Scientist: The target is a YtkA-like domain-containing protein: MVRILPLLLLVVSSPLPAQATQAELRCRLTATDYVYDCSIKLARGGKPLQGLGVTVGADMPSMPMAHALKPVQAKPGKSPGDYEAKLDLEMLGEWAVKLTLRGPVTDQLVLLYDFDERGARPVTRSGKPPRR

The starting design is a 68-residue minibinder: MEELLAQFTPEELEPFYFHMEYHLARKGRDVEVDNVESMREALAIMSPEDREFFYRNMAYFLRRRARQ

The predicted pose of the binder on its target:
Amino acid sequence: MVRILPLLLLVVSSPLPAQATQAELRCRLTATDYVYDCSIKLARGGKPLQGLGVTVGADMPSMPMAHALKPVQAKPGKSPGDYEAKLDLEMLGEWAVKLTLRGPVTDQLVLLYDFDERGARPVTRSGKPPRR
Amino acid sequence: MEELLAQFTPEELEPFYFHMEYHLARKGRDVEVDNVESMREALAIMSPEDREFFYRNMAYFLRRRARQ
Repeated sequence: MVRILPLLLLVVSSPLPAQATQAELRCRLTATDYVYDCSIKLARGGKPLQGLGVTVGADMPSMPMAHALKPVQAKPGKSPGDYEAKLDLEMLGEWAVKLTLRGPVTDQLVLLYDFDERGARPVTRSGKPPRR
Repeated sequence: MEELLAQFTPEELEPFYFHMEYHLARKGRDVEVDNVESMREALAIMSPEDREFFYRNMAYFLRRRARQ
């Protein structure tokens, strides 16, 4: 008699979401005009997403929709899945960077990054959001 | 601080007021910031690291504004 175990459920409970787009943002502040030169790496399931139209917007969580960055079109980078954009941010601090993807994949991503003179770092947050 | 603030218009300071309120609220402090006096009070209750961040942020804004 076969004892069927719920071990099958444990395999399905992988934390990797189905069809999730993975995005990484790396930026450098230029000293000549104080614009961020950014590279964007996009993938699904470890595979680079090539041939996308990528629109990059941003706003600050402290004042959503106020002083929002006018969306810019990213250009293809040198490698598959890489894209490049210039972000002209009015202030330092936390920005919600919004990626709108078109083409072989249709998606919209929001990435929370902390921008300073040294670049951009992803924000990892486990605290409660402000009560407003 | 006085010399830094003198370089801003009232309209330019308003985003910084919102940013300070947001920052303090995330640290559990409900403080209204809507003028220069309340901004000074907010800065006074911040940690030295947070205060330095806002000074650097204001300096960044001014340098960006001057880039032409």

Where do they meet?

Colleague: Binder helix 2 lies against the target loop around Ser62 and Met63, while helix 4 covers target Tyr34, Met91 and Leu92, near the acidic Asp33, Asp88 and Glu117. All structures and outcomes here are predictions, untested by experiment.

Scientist: The first trial is F18Y/F53L/R56V. Binder Phe18 touches target Met63, Phe53 rests on target Leu92 and Gly93, and Arg56 pairs with target Glu117. True or false: these edits strengthen binding.

Colleague: False; predicted binding gets far weaker, and no reliable pose emerges. Lost aromatic packing or charge pairing could contribute, but the edits cannot be separated.

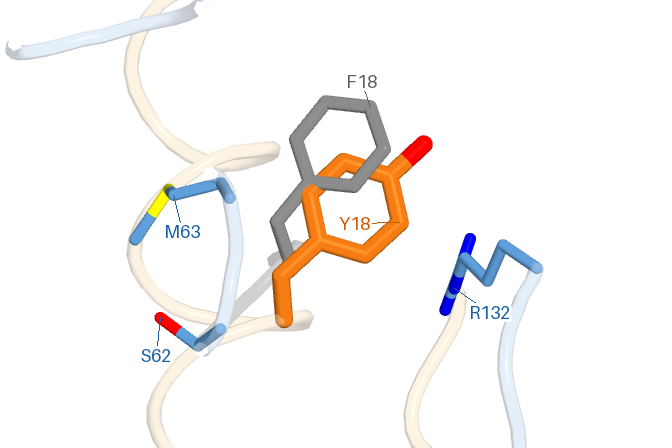
F18Y is shown near target Ser62 and Met63, with the old side chain gray, the new orange and target residues blue. Throughout, dashed lines are the polar contacts of just the one model drawn; the text follows the consensus of the predictions, so the two can differ.

Scientist: In helix 4, Tyr60 contacts target Leu29, Tyr34, Met91 and Leu92 and hydrogen-bonds to the Leu89 backbone. What does Y60M do to affinity?

Colleague: It sharply reduces predicted affinity. Met60 touches target Asp33, Tyr34 and Leu92, but both it and binder Arg64 lose the hydrogen bond to target Leu89. New contacts elsewhere apparently fail to compensate.

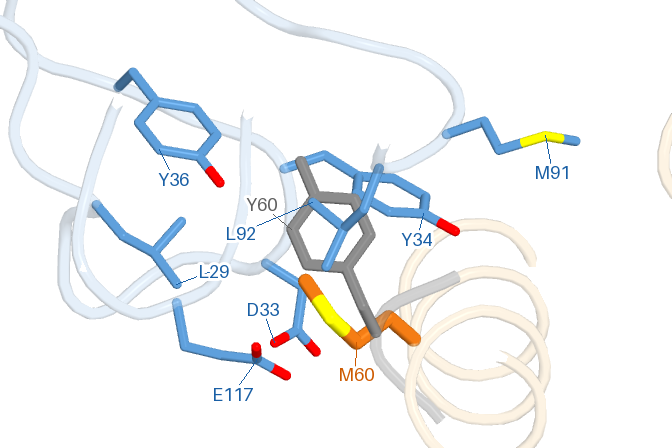
Y60M is shown among target Leu29, Tyr34, Met91 and Leu92.

Scientist: In helix 2, His19 touches target Met91 and hydrogen-bonds to Ser62, while Tyr22 lies against target Pro61 and Ser62. Evaluate H19N/Y22W/Y60M, which also repeats the previous edit.

Colleague: Predicted affinity increases, and this becomes the parent sequence, the base for further edits. Asn19 hydrogen-bonds to the target's Leu92 backbone, and Trp22 adds contact with target Pro129 and a hydrogen bond to Glu94. Met60 sits as it does alone, so the helix 2 edits seem to outweigh its cost.

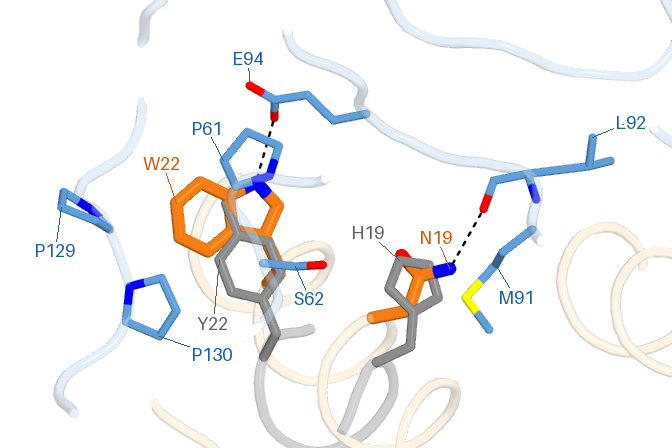
Y22W and H19N are shown with target Ser62, Leu92 and Glu94.

Scientist: Binder Arg26 now pairs with target Glu94 and Asp114, Asn57 hydrogen-bonds to target Tyr34 and Leu92, and Arg64 pairs with target Asp88. Is complex formation favoured or disfavoured by R26M/N57T/R64I?

Colleague: Strongly disfavoured in the prediction, with no dependable placement. Removing salt bridges from both helices while shortening a hydrogen-bonding side chain probably costs too much at once.

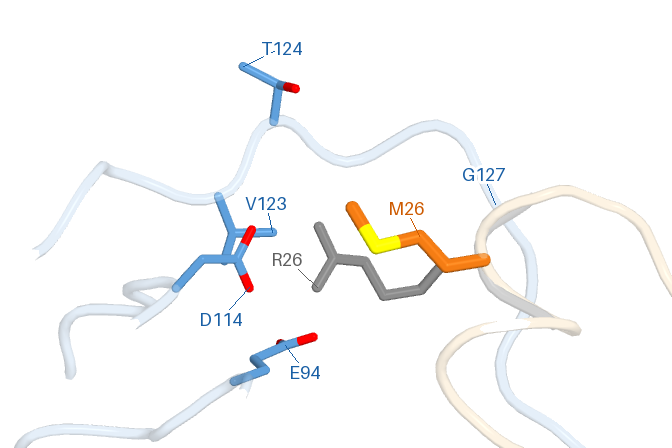
R26M is laid onto the earlier design's pose near target Glu94, Asp114 and Val123.

Scientist: Binder Trp22 contacts target Pro61, Ser62, Glu94 and Pro129. Is binding enhanced by W22Y?

Colleague: No, predicted binding is essentially unaltered, and Trp22 stays. Tyrosine packs similarly and also hydrogen-bonds to target Glu94. This variant differs from Y60M alone only by H19N, which points to Asn19 as the source of the earlier gain.

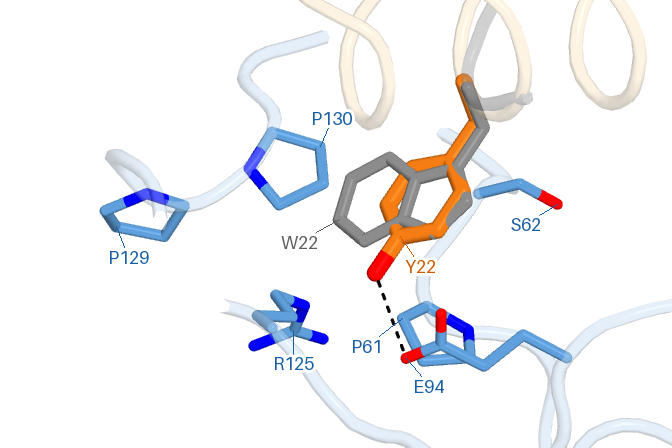
W22Y is shown beside target Pro61, Ser62 and Glu94.

Scientist: Binder loop residue Asp30 pairs with target Arg131. In helix 4, Phe61 touches target Tyr34 and Arg63 pairs with target Asp33. True or false: D30G/F61M/R63M strengthens binding.

Colleague: False; modelled binding gets much weaker. Both salt bridges disappear, and Met61 keeps only its backbone hydrogen bond to target Tyr34. Any of these losses could matter.

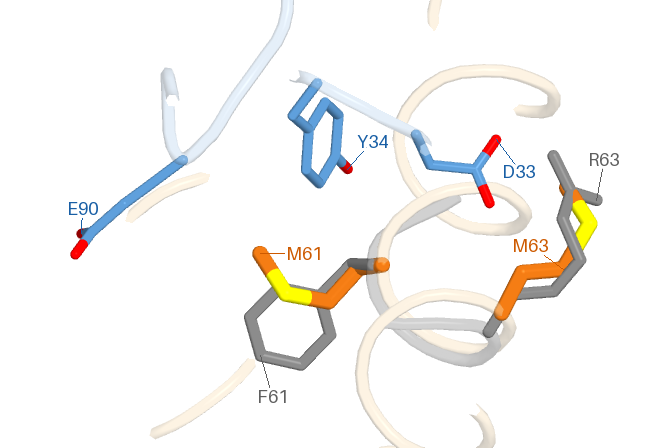
F61M and R63M are shown with target Asp33, Tyr34 and Glu90.

Scientist: What does R63L alone do to affinity, replacing that same partner of target Asp33?

Colleague: It greatly reduces computed affinity. Leu63 finds no lasting contact, and binder Asn57 and Phe61 each lose an interaction with target Tyr34. The salt bridge may hold this stretch of helix in place.

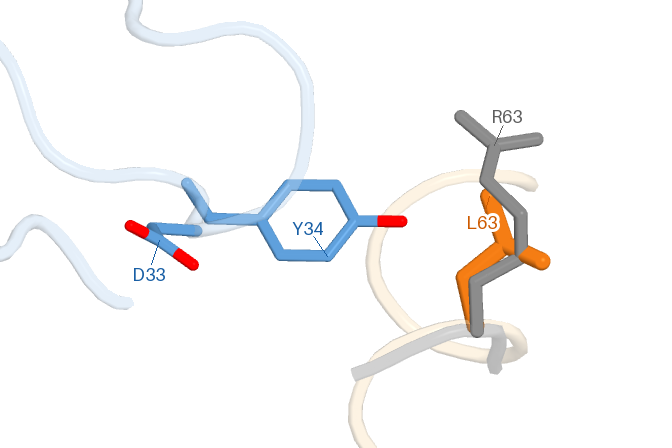
R63L is shown near target Asp33 and Tyr34.

Scientist: Pro15, in helix 2, rests against target Met63 and Met91. Evaluate the effect of P15A.

Colleague: Predicted affinity decreases. Ala15 only grazes those methionines, and binder Phe18 loses target Pro64, although contacts with target Arg132 appear. Alanine is probably too small to replace the proline ring.

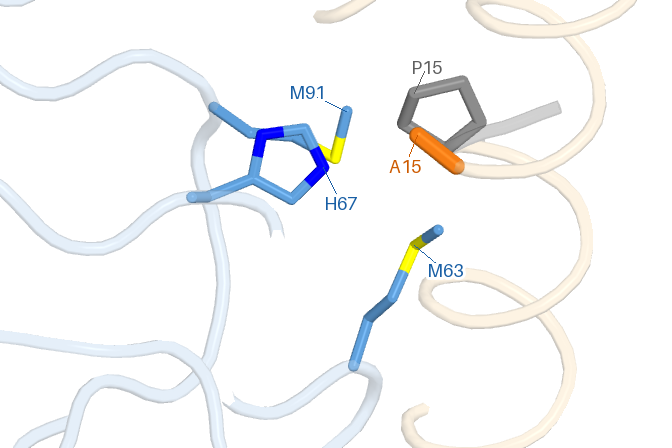
P15A is shown with target Met63, His67 and Met91.

Scientist: His23, also in helix 2, has no persistent target contact. Does H23R favour or disfavour complex formation?

Colleague: The prediction favours it, and H23R joins the parent sequence. Arg23 takes over the salt bridge to target Asp114 from binder Arg26. Its reach and positive charge apparently outweigh any repulsion from nearby target Arg121.

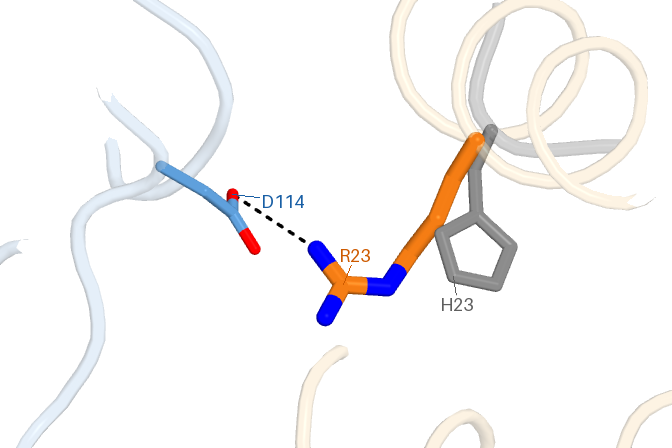
H23R is shown beside target Asp114.

Scientist: Binder Arg26 still pairs with target Glu94. Is binding enhanced by R26Q?

Colleague: No, expected binding is about the same, so Arg26 stays. Gln26 merely brushes target Arg125 and Pro129, suggesting that this salt bridge is dispensable with binder Arg23 present.

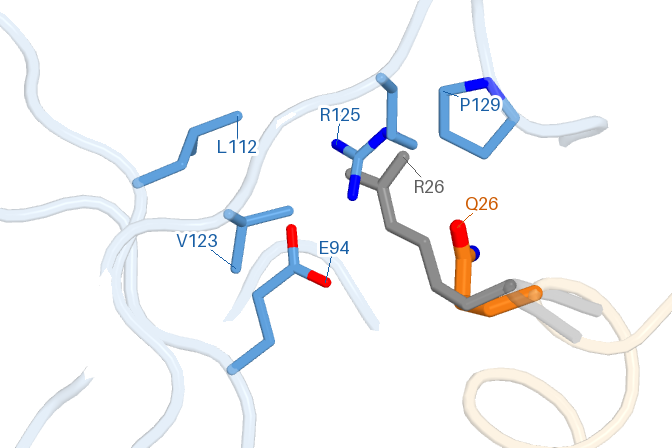
R26Q is shown near target Glu94, Arg125 and Pro129.

Scientist: Binder Pro15 touches target Met63 and Met91, while Arg56 and Arg63 pair with target Glu117 and Asp33. True or false: P15L/R56Y/R63V strengthens binding.

Colleague: False; predicted binding gets weaker. Leu15 keeps both methionine contacts, Tyr56 reaches target Leu29, Leu92 and Glu117, and Val63 touches target Tyr34. The added packing seems not to repay two lost salt bridges and binder Asn57's lost hydrogen bonds to that tyrosine.

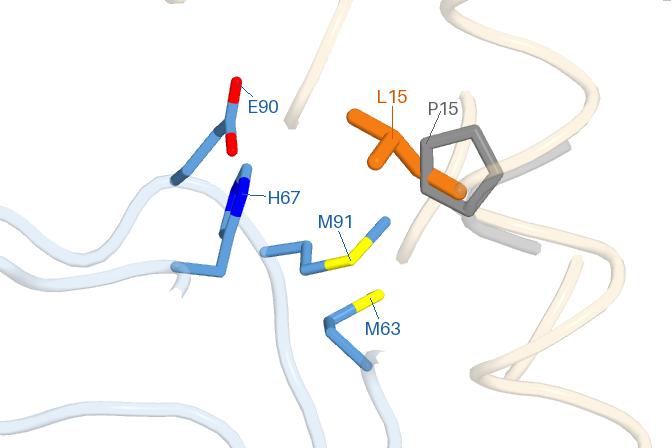
P15L is shown among target Met63, His67 and Met91.

Scientist: Arg67, at the end of helix 4, now only skims target Thr32 and Asp33. What does R67T do to affinity?

Colleague: It leaves predicted affinity about level and is not kept. Thr67 makes no stable contact, as might be expected at the edge of the interface.

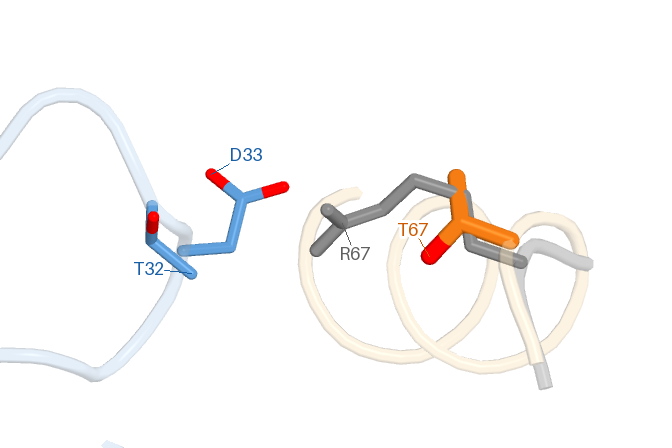
R67T is shown near target Thr32 and Asp33.

Scientist: Leu5 in helix 1 and Lys27 in helix 2 lack lasting contacts, whereas binder Phe53 covers target Leu92, Gly93 and Asp116. Evaluate L5I/K27R/F53L.

Colleague: Computed affinity decreases steeply. Ile5 and Arg27 still do not engage the target, and Leu53 retains only target Leu92. Losing the broad ring is a plausible cause, though this trial does not isolate it.

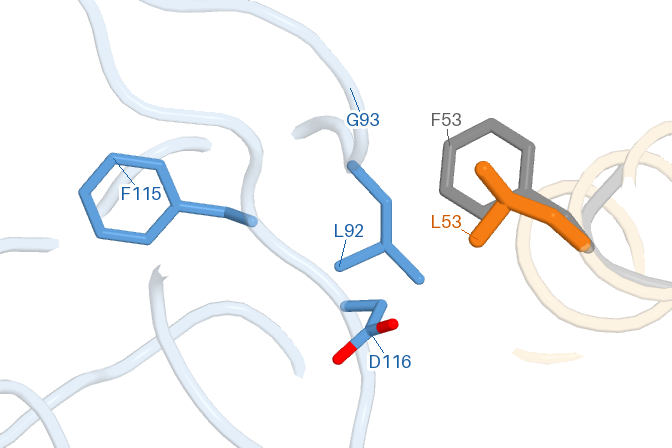
F53L is shown with target Leu92, Gly93 and Asp116.

Scientist: Binder Ala25 touches target Pro130, Phe53 covers that same patch, and Arg67 lies near target Asp33. Is complex formation favoured or disfavoured by A25P/F53I/R67E?

Colleague: Heavily disfavoured, with no trustworthy pose predicted. Proline may distort helix 2, isoleucine lacks the flat ring, and glutamate could repel target Asp33.

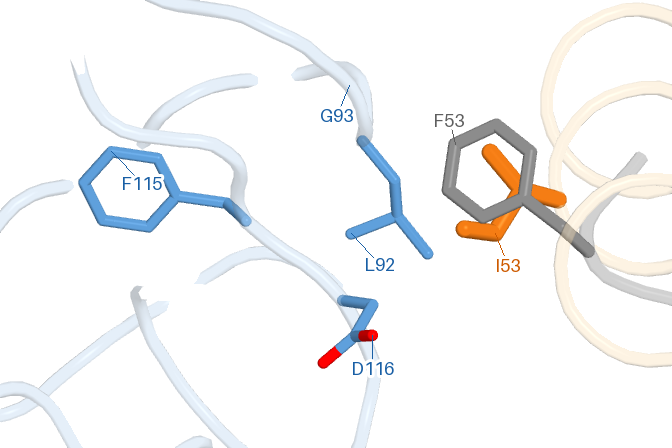
F53I is shown beside target Leu92, Gly93 and Asp116.

Scientist: Binder Arg23 pairs with target Asp114, Ala25 meets target Pro130, and Met60 lies among target Asp33, Tyr34, Leu92 and Glu117. Is binding enhanced by R23P/A25E/M60E?

Colleague: No, predicted binding is greatly diminished, and the binder has no clear placement. Possible causes include a helix-breaking proline in place of a salt bridge and a negative charge between two target acids.

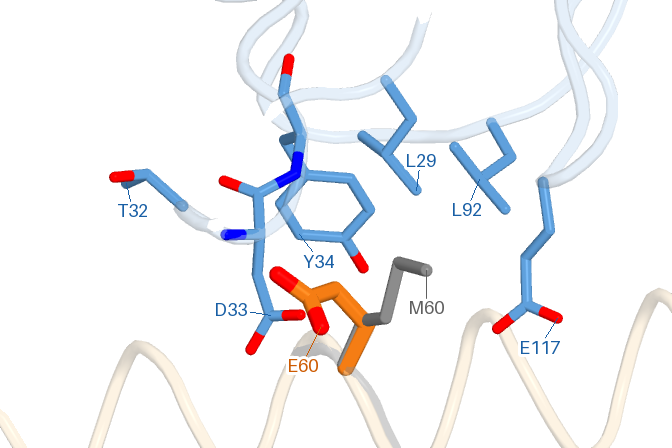
M60E is laid onto the earlier design's pose among target Asp33, Tyr34, Leu92 and Glu117.

Scientist: Binder Phe61 makes a backbone hydrogen bond to target Tyr34. True or false: F61Y strengthens binding.

Colleague: False; modelled binding is essentially unchanged, and Phe61 stays. Tyr61 keeps the bond and leans on target Tyr34, but its hydroxyl appears to add little.

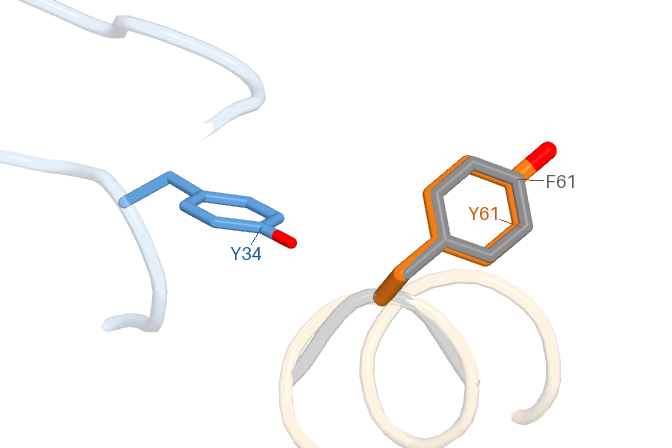
F61Y is shown next to target Tyr34.

Scientist: Binder Asn19 touches target Met91 and bonds to the Leu92 backbone, Lys27 has no regular partner, and Arg63 pairs with target Asp33. What does N19S/K27Y/R63V do to affinity?

Colleague: It severely reduces predicted affinity, leaving no credible pose. Serine may be too short for the backbone bond, and valine cannot form the salt bridge, but their shares are unknown.

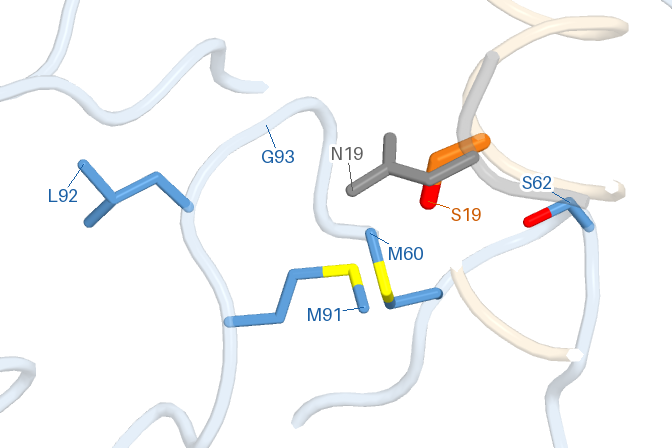
N19S is shown near target Ser62, Met91 and Leu92.

Scientist: Which design is best overall?

Colleague: The one carrying H19N/Y22W/H23R/Y60M, which has a confidently modelled interface and is predicted to bind far better than the start: MEELLAQFTPEELEPFYFNMEWRLARKGRDVEVDNVESMREALAIMSPEDREFFYRNMAMFLRRRARQ

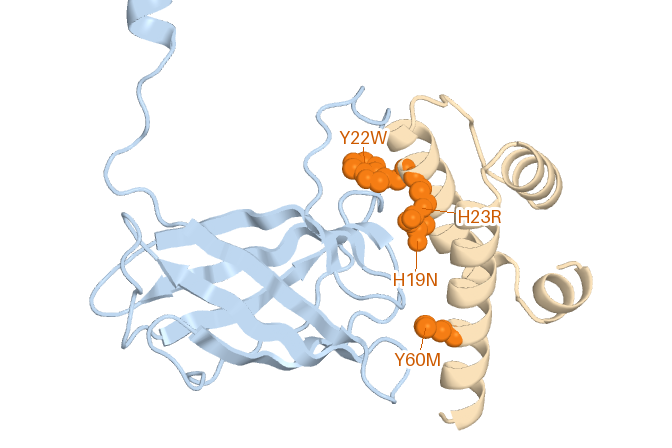
The final complex shows the target in pale blue, the binder in pale orange and the changed side chains as orange spheres.

Scientist: What does this target want from a binder?

Colleague: The predictions favour packing and backbone hydrogen bonds around target Met91 and Leu92, with positive charges facing the surrounding acids. On binder helix 2, that means asparagine at 19, arginine at 23, tryptophan or tyrosine at 22, and proline over alanine at 15.

On helix 4, Arg63 has the clearest support, while the case for Phe53, Arg56, Asn57 and Arg64 rests on combined edits. Met60 is tolerated alongside Asn19 but is costly alone. Binder positions 26, 61 and 67 accept the single edits tried.

The predictions argue against trading the helix 4 salt bridges for hydrophobic contact and, less directly, against prolines in the middle of helix 2 or an acid at position 60.